Mutating a minibinder against a ketopantoate reductase C-terminal domain

The target is the ketopantoate reductase C-terminal domain-containing protein from Burkholderiaceae.

Target sequence: MWEKFLVNCTYNAVSAMGQISYGEMVKNPQTLNLLNDLRDECLLVAHALAIPLSQERAAELNQQIAQGMAQQKSSMAQDLMKGRQTEIDYLNGYLVREAQRLGLSLPKNEVVCALIKMLEHKNNAS

Starting binder sequence: NIRVEFTEEDRKMILEQFRIRYPELSEEEIEELADRLMSYMTKRVFKTKEEMQRAMFKKLMSLGGI

A model of the two together, with the target as the first chain:
Amino acid sequence: MWEKFLVNCTYNAVSAMGQISYGEMVKNPQTLNLLNDLRDECLLVAHALAIPLSQERAAELNQQIAQGMAQQKSSMAQDLMKGRQTEIDYLNGYLVREAQRLGLSLPKNEVVCALIKMLEHKNNAS
Amino acid sequence: NIRVEFTEEDRKMILEQFRIRYPELSEEEIEELADRLMSYMTKRVFKTKEEMQRAMFKKLMSLGGI
Repeated sequence: MWEKFLVNCTYNAVSAMGQISYGEMVKNPQTLNLLNDLRDECLLVAHALAIPLSQERAAELNQQIAQGMAQQKSSMAQDLMKGRQTEIDYLNGYLVREAQRLGLSLPKNEVVCALIKMLEHKNNAS
Repeated sequence: NIRVEFTEEDRKMILEQFRIRYPELSEEEIEELADRLMSYMTKRVFKTKEEMQRAMFKKLMSLGGI
């Protein structure tokens, strides 16, 4: 379902990059702006695919996660600390590939994919 | 202890991020921003992977790379 997918593409990746909880994420203007940018890019793809997910509903989902899971870090954040491959290719990577097919530009999702892949590599170095 | 090194591929990714954020800057100015990030990270030794990731993310945001 695209609602869960949207949450995973926004909160999951930002939590992983910063090693920050969901509550910390929304209290910091820079990470909040990044979260909002990723959400808006996700909605571009969803709307191009005729997925019925409004901006109001997406913002509500983000707010529900911030309130309900404020102390939580994402599973992707945990994967990075354990030196595991993350799900980035199946989340934000999927959005980027769909955007390419649709002629859309998702610059924040592209950089998020690149950063997570770089972190995966560096966390596996010995 | 963790010491950070950047590959050529890492450098290319970092440069591209700054170009996206600052399309009006010259290539020399973009390289300066990337060098600020990479120098900051390579000057430090980190106790944990978490400390390294937090530091890199915070610095990248302060320079506008994300």

All structures here are modeled, so every effect on binding is a prediction rather than a measurement.

Mutant 1. Do p.Met13Ser and p.Gly65Ser reduce how well the binder holds onto the target? Result: Yes, the predicted hold is reduced. In the starting design, Met13 of binder helix 1 lies against target Ala114 and Met118, while Gly65, in a loop, only grazes target Val111. The mutant cannot be placed reliably on the target. Losing methionine's long nonpolar chain is a plausible cause, but either mutation could be responsible.

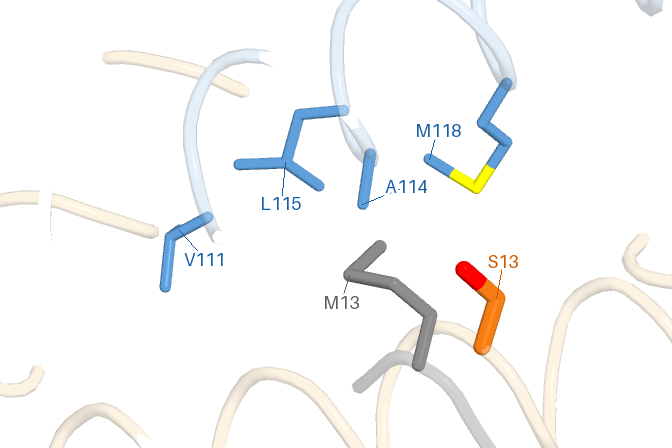
Close-up of p.Met13Ser, with the old side chain gray, the new one orange and target Val111, Ala114, Leu115 and Met118 blue. Only one of the repeated predictions is pictured each time, with dashes for its possible hydrogen bonds; the text follows the consensus of the predictions, so the two can differ.

Mutant 2. Would p.Asp10Tyr, p.Glu50Phe and p.Leu60Ser tighten or loosen the grip on the target? Result: Loosen it greatly, the model predicts, leaving no dependable binding position. Binder Asp10 (helix 1) and Glu50 (helix 3) form salt bridges with target Lys122 and Lys73, respectively, which uncharged aromatic rings cannot replace. Binder Leu60 only brushes target Leu115. The lost charges are likely suspects, though the effects cannot be separated.

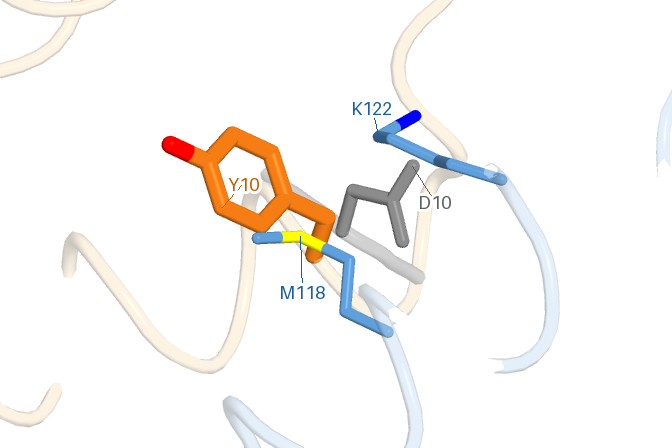
p.Asp10Tyr, overlaid on the earlier pose, with target Met118 and Lys122.

Mutant 3. Does p.Ile20Ala leave the binder's affinity intact? Result: No, predicted affinity drops sharply, and the binding position becomes uncertain. Ile20, in binder helix 1, makes only glancing contact with target Pro107, too little to explain the loss. Its nonpolar bulk may also support the binder's own fold.

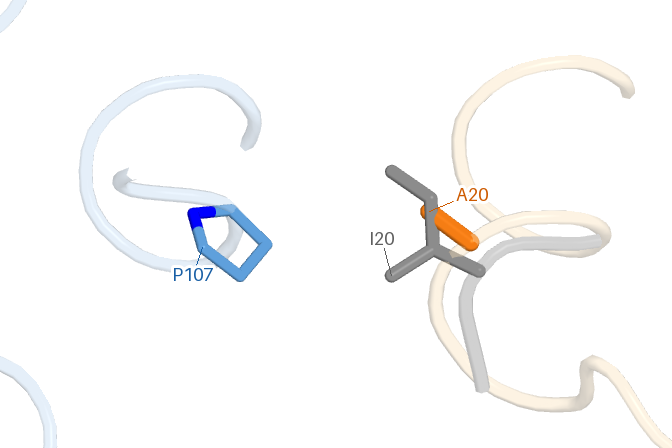
p.Ile20Ala, overlaid on the earlier pose, with target Pro107.

Mutant 4. If p.Gln17Asn, p.Arg54Lys and p.Ser62Glu went into the binder, would the complex be more or less stable? Result: Much more stable, as computed, and all three mutations enter the running best. In binder helix 1, the shorter Asn17 keeps glutamine's contact with target Val111 and adds a hydrogen bond to its backbone. Binder Ile20 and Arg21 now rest on that valine too. In helix 3, Lys54 retains arginine's packing and hydrogen bond with target Gln19 but no longer puts positive charge close to target Lys73. Glu62, like the serine, hardly reaches target Gln30. Closer packing and less repulsion may both help, but no single mutation can be credited.

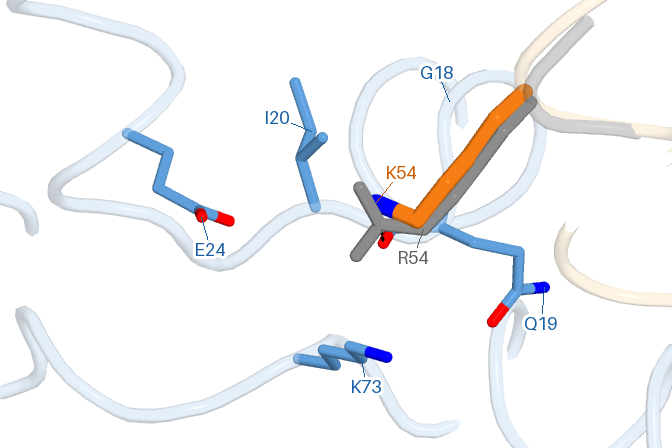
p.Arg54Lys with target Gly18, Gln19, Ile20, Glu24 and Lys73.

Mutant 5. Tell me whether p.Phe6Met, p.Ile14Leu and p.Ile66Gln affect how the binder binds the target. Result: They seem to: predicted binding weakens greatly, with no trustworthy arrangement of the complex. In the running best, binder Phe6 skims target Lys122, Ile14 meets target Met118, and the terminal Ile66 nestles against target Met17, Leu34 and Val111. A polar glutamine in that greasy patch looks like the biggest mismatch, although it is not tested alone.

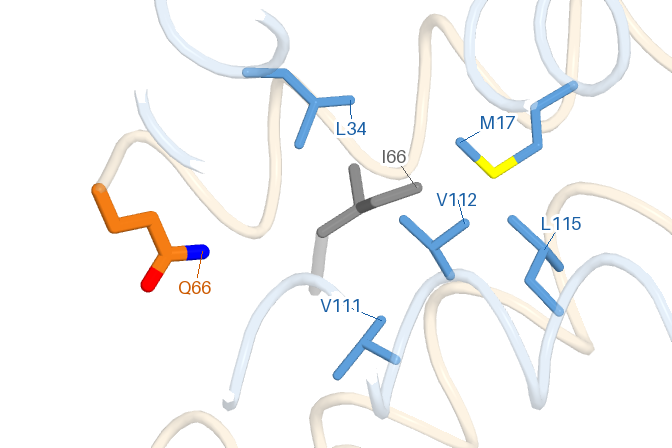
p.Ile66Gln, overlaid on the earlier pose, with target Met17, Leu34, Val111, Val112 and Leu115.

Mutant 6. I hope you don't mind my asking, but does p.Lys49Ile reduce the binder's hold? Result: Yes, the modeled hold is greatly reduced. Lys49, in binder helix 3, lies against target Met81, whereas isoleucine touches target Asn123 instead. Binder Gln53 also leaves target Met81, and binder Arg21 leaves target Lys108 and Val111. These scattered losses suggest that a shorter, branched side chain here changes how the whole binder sits.

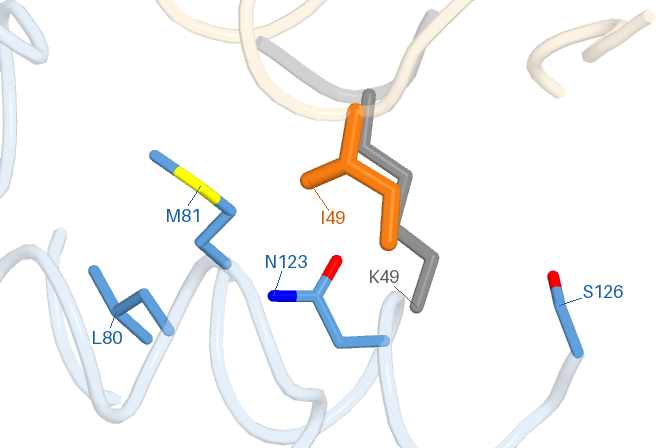
p.Lys49Ile with target Leu80, Met81, Asn123 and Ser126.

Mutant 7. Would p.Phe6Asp, p.Arg21Gln and p.Leu60Phe tighten or loosen the grip? Result: Loosen it considerably, according to the prediction. Some changes look attractive: binder Gln21 removes a like-charge pairing with target Lys108 and hydrogen-bonds to the backbone of target Pro107, while binder Phe60 reaches target Val111 as well as Leu115. However, binder Asp6 makes no lasting contact, and hydrogen bonds disappear from binder Glu5 to target Lys122 and from binder Lys54 to target Gln19. The local gains apparently fail to cover the losses.

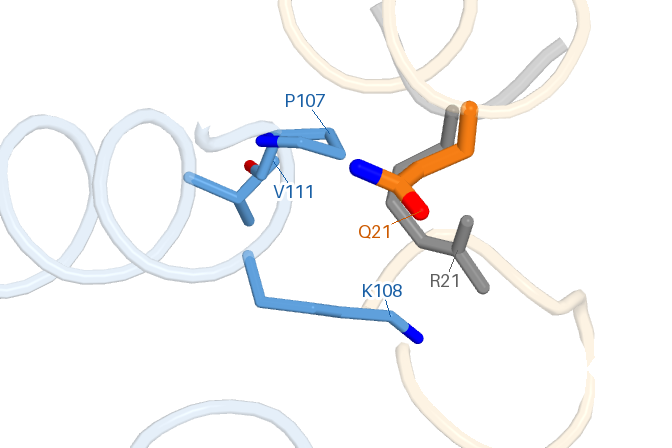
p.Arg21Gln with target Pro107, Lys108 and Val111.

Mutant 8. Do p.Met13Gln and p.Ile20Ala leave affinity intact? Result: No, computed affinity falls steeply, and the binder finds no convincing position. In the running best, its Met13 covers target Ala114 and Met118, and its Ile20 covers target Pro107 and Val111. Both mutations strip nonpolar surface from helix 1. Since p.Ile20Ala was damaging alone in mutant 3, the glutamine's share is unknown.

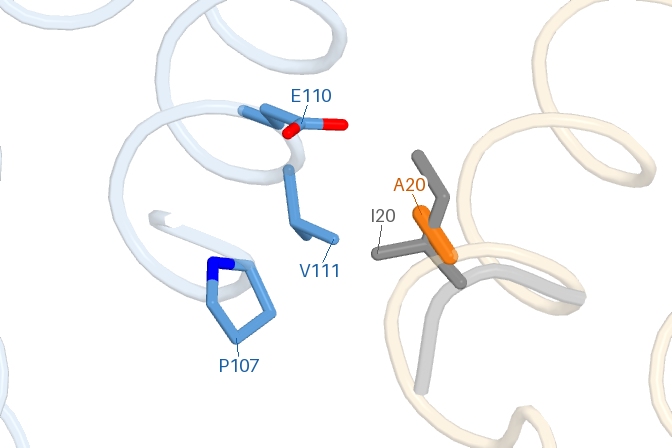
p.Ile20Ala, overlaid on the earlier pose, with target Pro107, Glu110 and Val111.

Mutant 9. With p.Gln53Asn and p.Leu60Met, would the complex be more or less stable? Result: More stable in the model, so both mutations join the running best. In binder helix 3, Asn53 still sits against target Met81 and Leu119, but trades glutamine's hydrogen bond to the backbone of target Ala16 for one to target Asn123. Binder Met60 gives up leucine's contact with target Leu115, which binder Ile66 now touches, and binder Lys54 loses its hydrogen bond to target Gln19. The shorter amide may fit better, but the gain belongs to the pair.

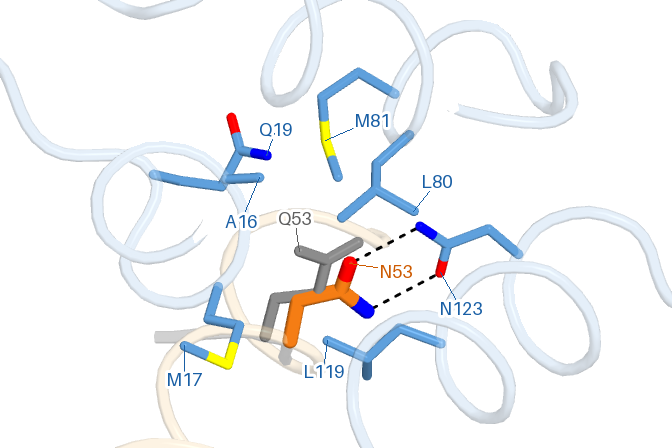
p.Gln53Asn with target Ala16, Met81, Leu119 and Asn123.

Mutant 10. Tell me whether p.Lys49Ile affects binding in this updated running best. Result: It seems to: predicted binding weakens substantially. Binder Lys49 here touches target Met81 and Asn123 and hydrogen-bonds to the latter's backbone. Isoleucine keeps the packing but has no amino group for that bond, and binder Asn17 also loses its bond to target Val111. Mutant 6 suffered with no such lysine bond to lose, so lysine's length and flexibility probably matter too.

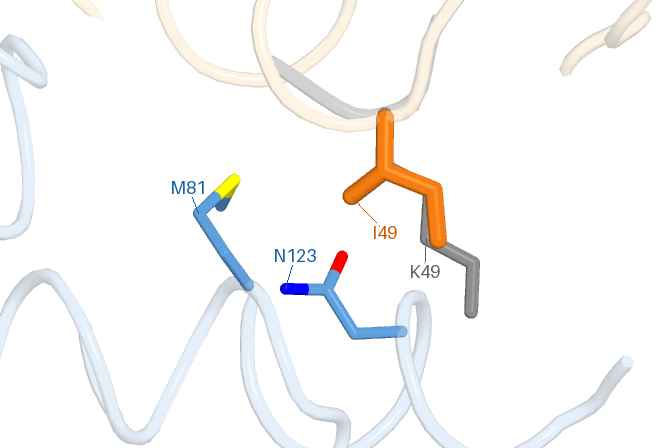
p.Lys49Ile with target Met81 and Asn123.

Mutant 11. Does p.Tyr22Gln reduce how well the binder holds on? Result: No, the predicted hold becomes firmer, and the mutation is kept in the running best. Position 22 lies in a binder loop, where neither tyrosine nor glutamine consistently touches the target. The contacts do not explain the gain, which may come from an effect on the binder's own shape.

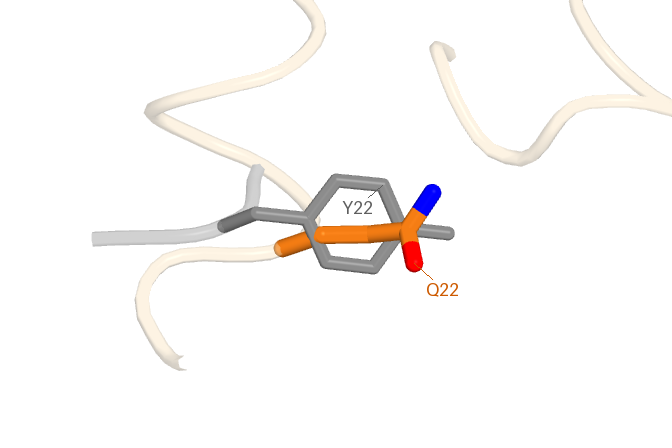
p.Tyr22Gln, with no target residue near enough to be drawn.

Mutant 12. Would p.Glu5Arg and p.Glu50His tighten or loosen the grip? Result: Loosen it severely, the model suggests, with no reliable placement. Binder Glu5, in a loop, bonds to target Lys122 through its backbone; arginine could do likewise but would bring positive charge near that lysine. Binder Glu50 touches target Gln19 and Met81 and pairs with target Lys73, a salt bridge histidine cannot supply. Either change in charge could be costly.

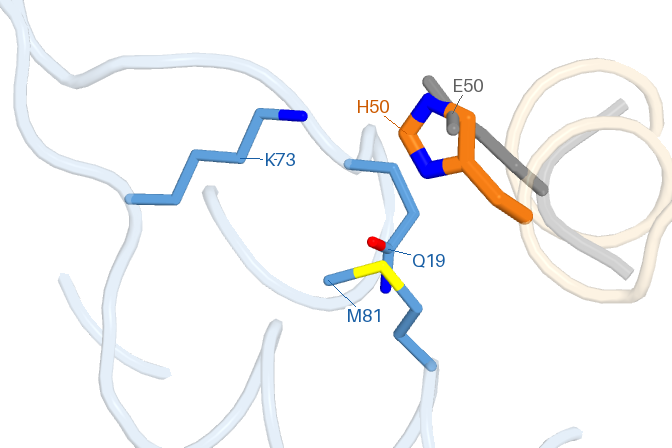
p.Glu50His with target Gln19, Lys73 and Met81.

Mutant 13. Do p.Gly65Met and p.Ile66Asp leave affinity intact? Result: No, expected affinity plunges, and the model cannot settle on a complex. Binder Ile66 sits among target Met17, Val111, Val112 and Leu115, nonpolar surroundings that offer aspartate no charge partner. Binder Gly65 only skims target Val111, but methionine could crowd or stiffen the tail. As in mutant 5, a polar residue at position 66 is suspect without being isolated.

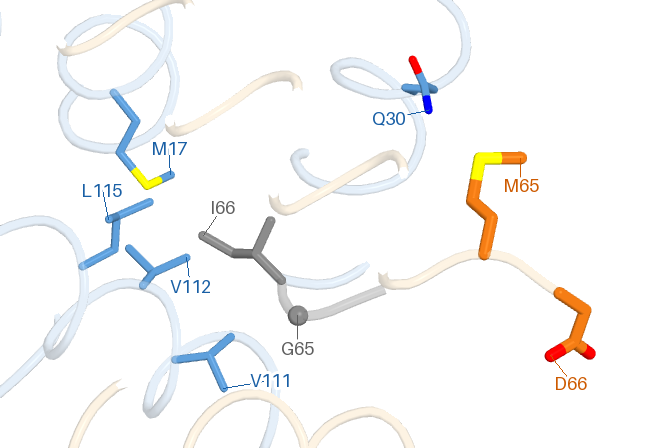
p.Ile66Asp and p.Gly65Met, overlaid on the earlier pose, with target Met17, Gln30, Val111, Val112 and Leu115.

Mutant 14. If p.Asn53Ile went into the binder, would the complex be more or less stable? Result: Less stable, by prediction. Isoleucine stays against target Leu119 and reaches target Met17, Gln19 and Leu80, but loses asparagine's contact with target Met81 and its hydrogen bond to target Asn123. Binder Lys54 also parts from target Gly18. This spot seems to value a hydrogen-bonding group above extra nonpolar packing.

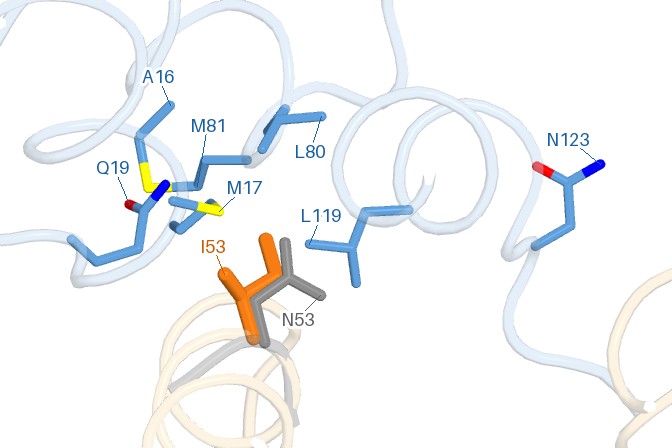
p.Asn53Ile with target Met17, Gln19, Leu80, Met81, Leu119 and Asn123.

Mutant 15. Tell me whether p.Asn17Ser affects binding. Result: It seems to: modeled binding weakens. Serine still touches target Val111 but lacks asparagine's hydrogen bond to its backbone, and binder Phe6 and Met56 both come away from target Met118. The small side chain probably offers nothing to make up for the lost bond.

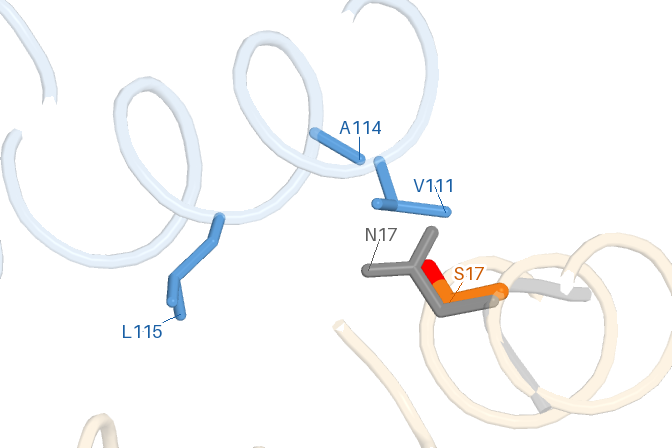
p.Asn17Ser with target Val111, Ala114 and Leu115.

Mutant 16. May I ask whether p.Glu50Met reduces the binder's hold? Result: Yes, the computed hold is far weaker. Methionine keeps the contact with target Gln19 but loses target Met81 and the salt bridge to target Lys73. Although binder Met56 gains target Leu115, binder Phe6, Asn17 and Asn53 each lose an interaction. This single mutation supports the inference from mutants 2 and 12 that position 50 needs its negative charge.

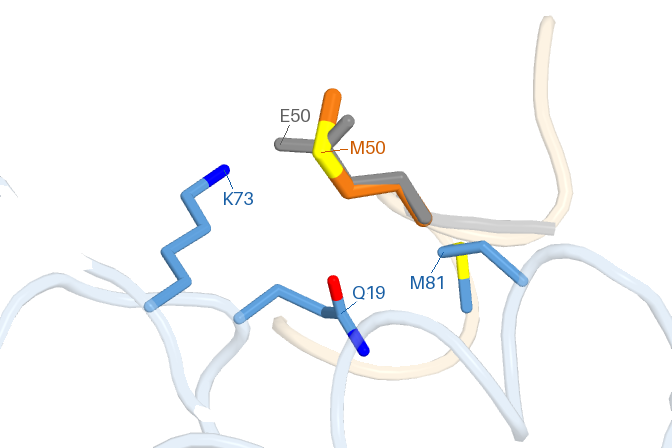
p.Glu50Met with target Gln19, Lys73 and Met81.

Mutant 17. Would p.Met13Gln, p.Ile20Ala and p.Lys49Ile tighten or loosen the grip? Result: Loosen it drastically in the prediction, leaving the binding position unresolved. In the running best, binder Met13 rests on target Ala114 and Met118, binder Ile20 on target Pro107, Glu110 and Val111, and binder Lys49 on target Met81 and Asn123. Disturbing both contact helices plausibly compounds the damage seen in mutants 8 and 10.

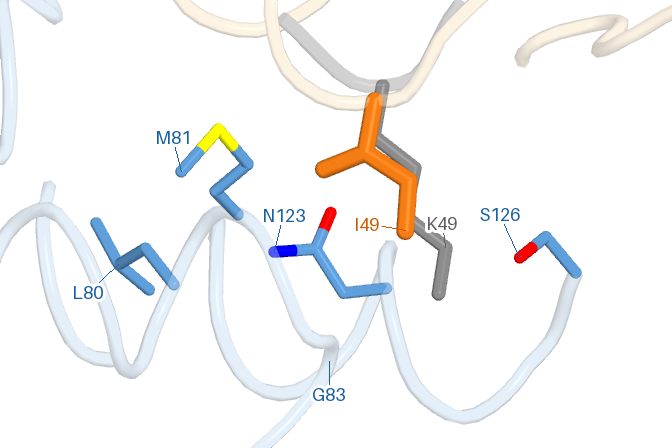
p.Lys49Ile with target Leu80, Met81, Gly83, Asn123 and Ser126.

Mutant 18. Do p.Glu5Thr and p.Asn17Met leave affinity intact? Result: Yes, predicted affinity is about the same, and the running best is unchanged. Binder Thr5 preserves the bond to target Lys122, which uses the binder's backbone. Methionine at binder position 17 loses the hydrogen bond to target Val111 but spreads across target Val111, Ala114 and Leu115. Binder Met56 gains target Leu115, while binder Phe6 loses target Met118. Unlike serine, methionine may repay the missing bond with packing, though the threonine could contribute.

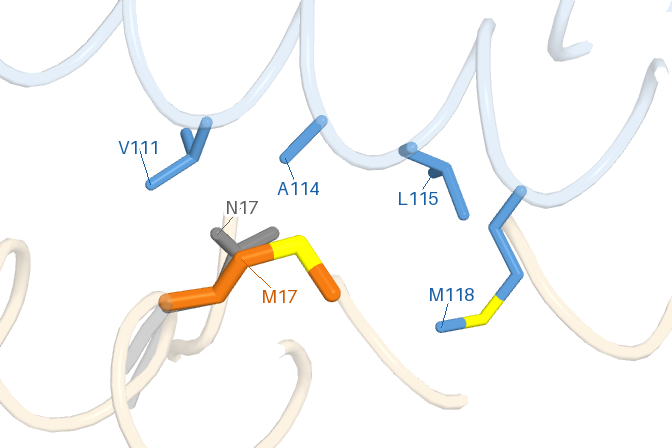
p.Asn17Met with target Val111, Ala114, Leu115 and Met118.

Mutant 19. With p.Phe57Lys, would the complex be more or less stable? Result: Much less stable, as modeled, with no credible binding position. The ring of Phe57, in binder helix 3, fits against target Met17, Gly18, Thr31 and Leu34. Lysine would probably fill this largely nonpolar site poorly and bury an unpaired charge.

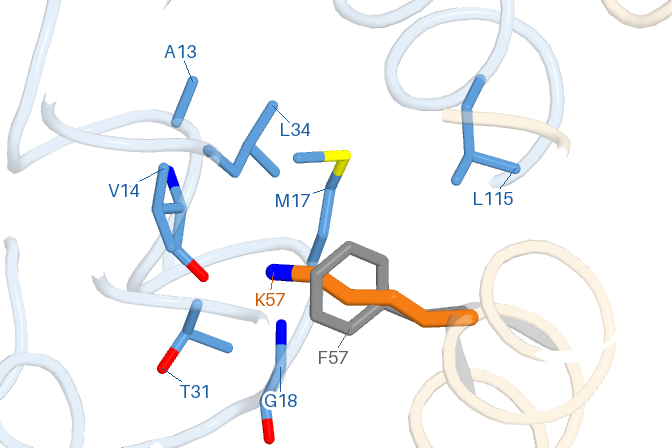
p.Phe57Lys, overlaid on the earlier pose, with target Met17, Gly18, Thr31 and Leu34.

The best design overall is mutant 11, which carries p.Gln17Asn, p.Tyr22Gln, p.Gln53Asn, p.Arg54Lys, p.Leu60Met and p.Ser62Glu. It is predicted to bind far better than the starting design, and its interface is modeled with confidence.

Final binder sequence: NIRVEFTEEDRKMILENFRIRQPELSEEEIEELADRLMSYMTKRVFKTKEEMNKAMFKKMMELGGI

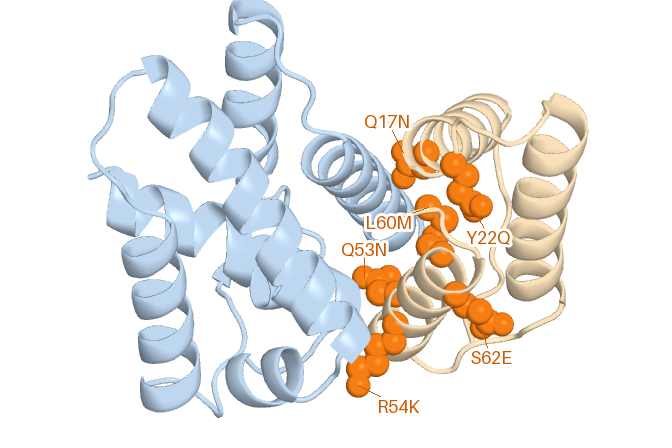
The final complex, with the target pale blue, the binder pale orange and side chains that differ from the start as orange spheres.

What does this target want from a binder? The predictions favor nonpolar side chains against its helices: binder Phe57 by target Met17 and Leu34, and binder Ile20 by target Pro107 and Val111. Binder Met13 by target Met118 and binder Ile66 by target Val112 and Leu115 also appear important, though they were changed only alongside other mutations.

Among polar binder residues, the predictions favor Glu50 opposite target Lys73, and the long Lys49 and hydrogen-bonding Asn53 beside target Met81 and Asn123. Binder Asp10 opposite target Lys122 looks worth keeping on less direct evidence. Binder position 17 seems to need either a hydrogen bond to target Val111 or broader packing, and glutamine is preferred to tyrosine at position 22, away from the interface. The changes to avoid are shrinking the nonpolar anchors, making them polar or charged, and trading well-placed salt bridges or hydrogen bonds at binder positions 49, 50 and 53 for nonpolar bulk.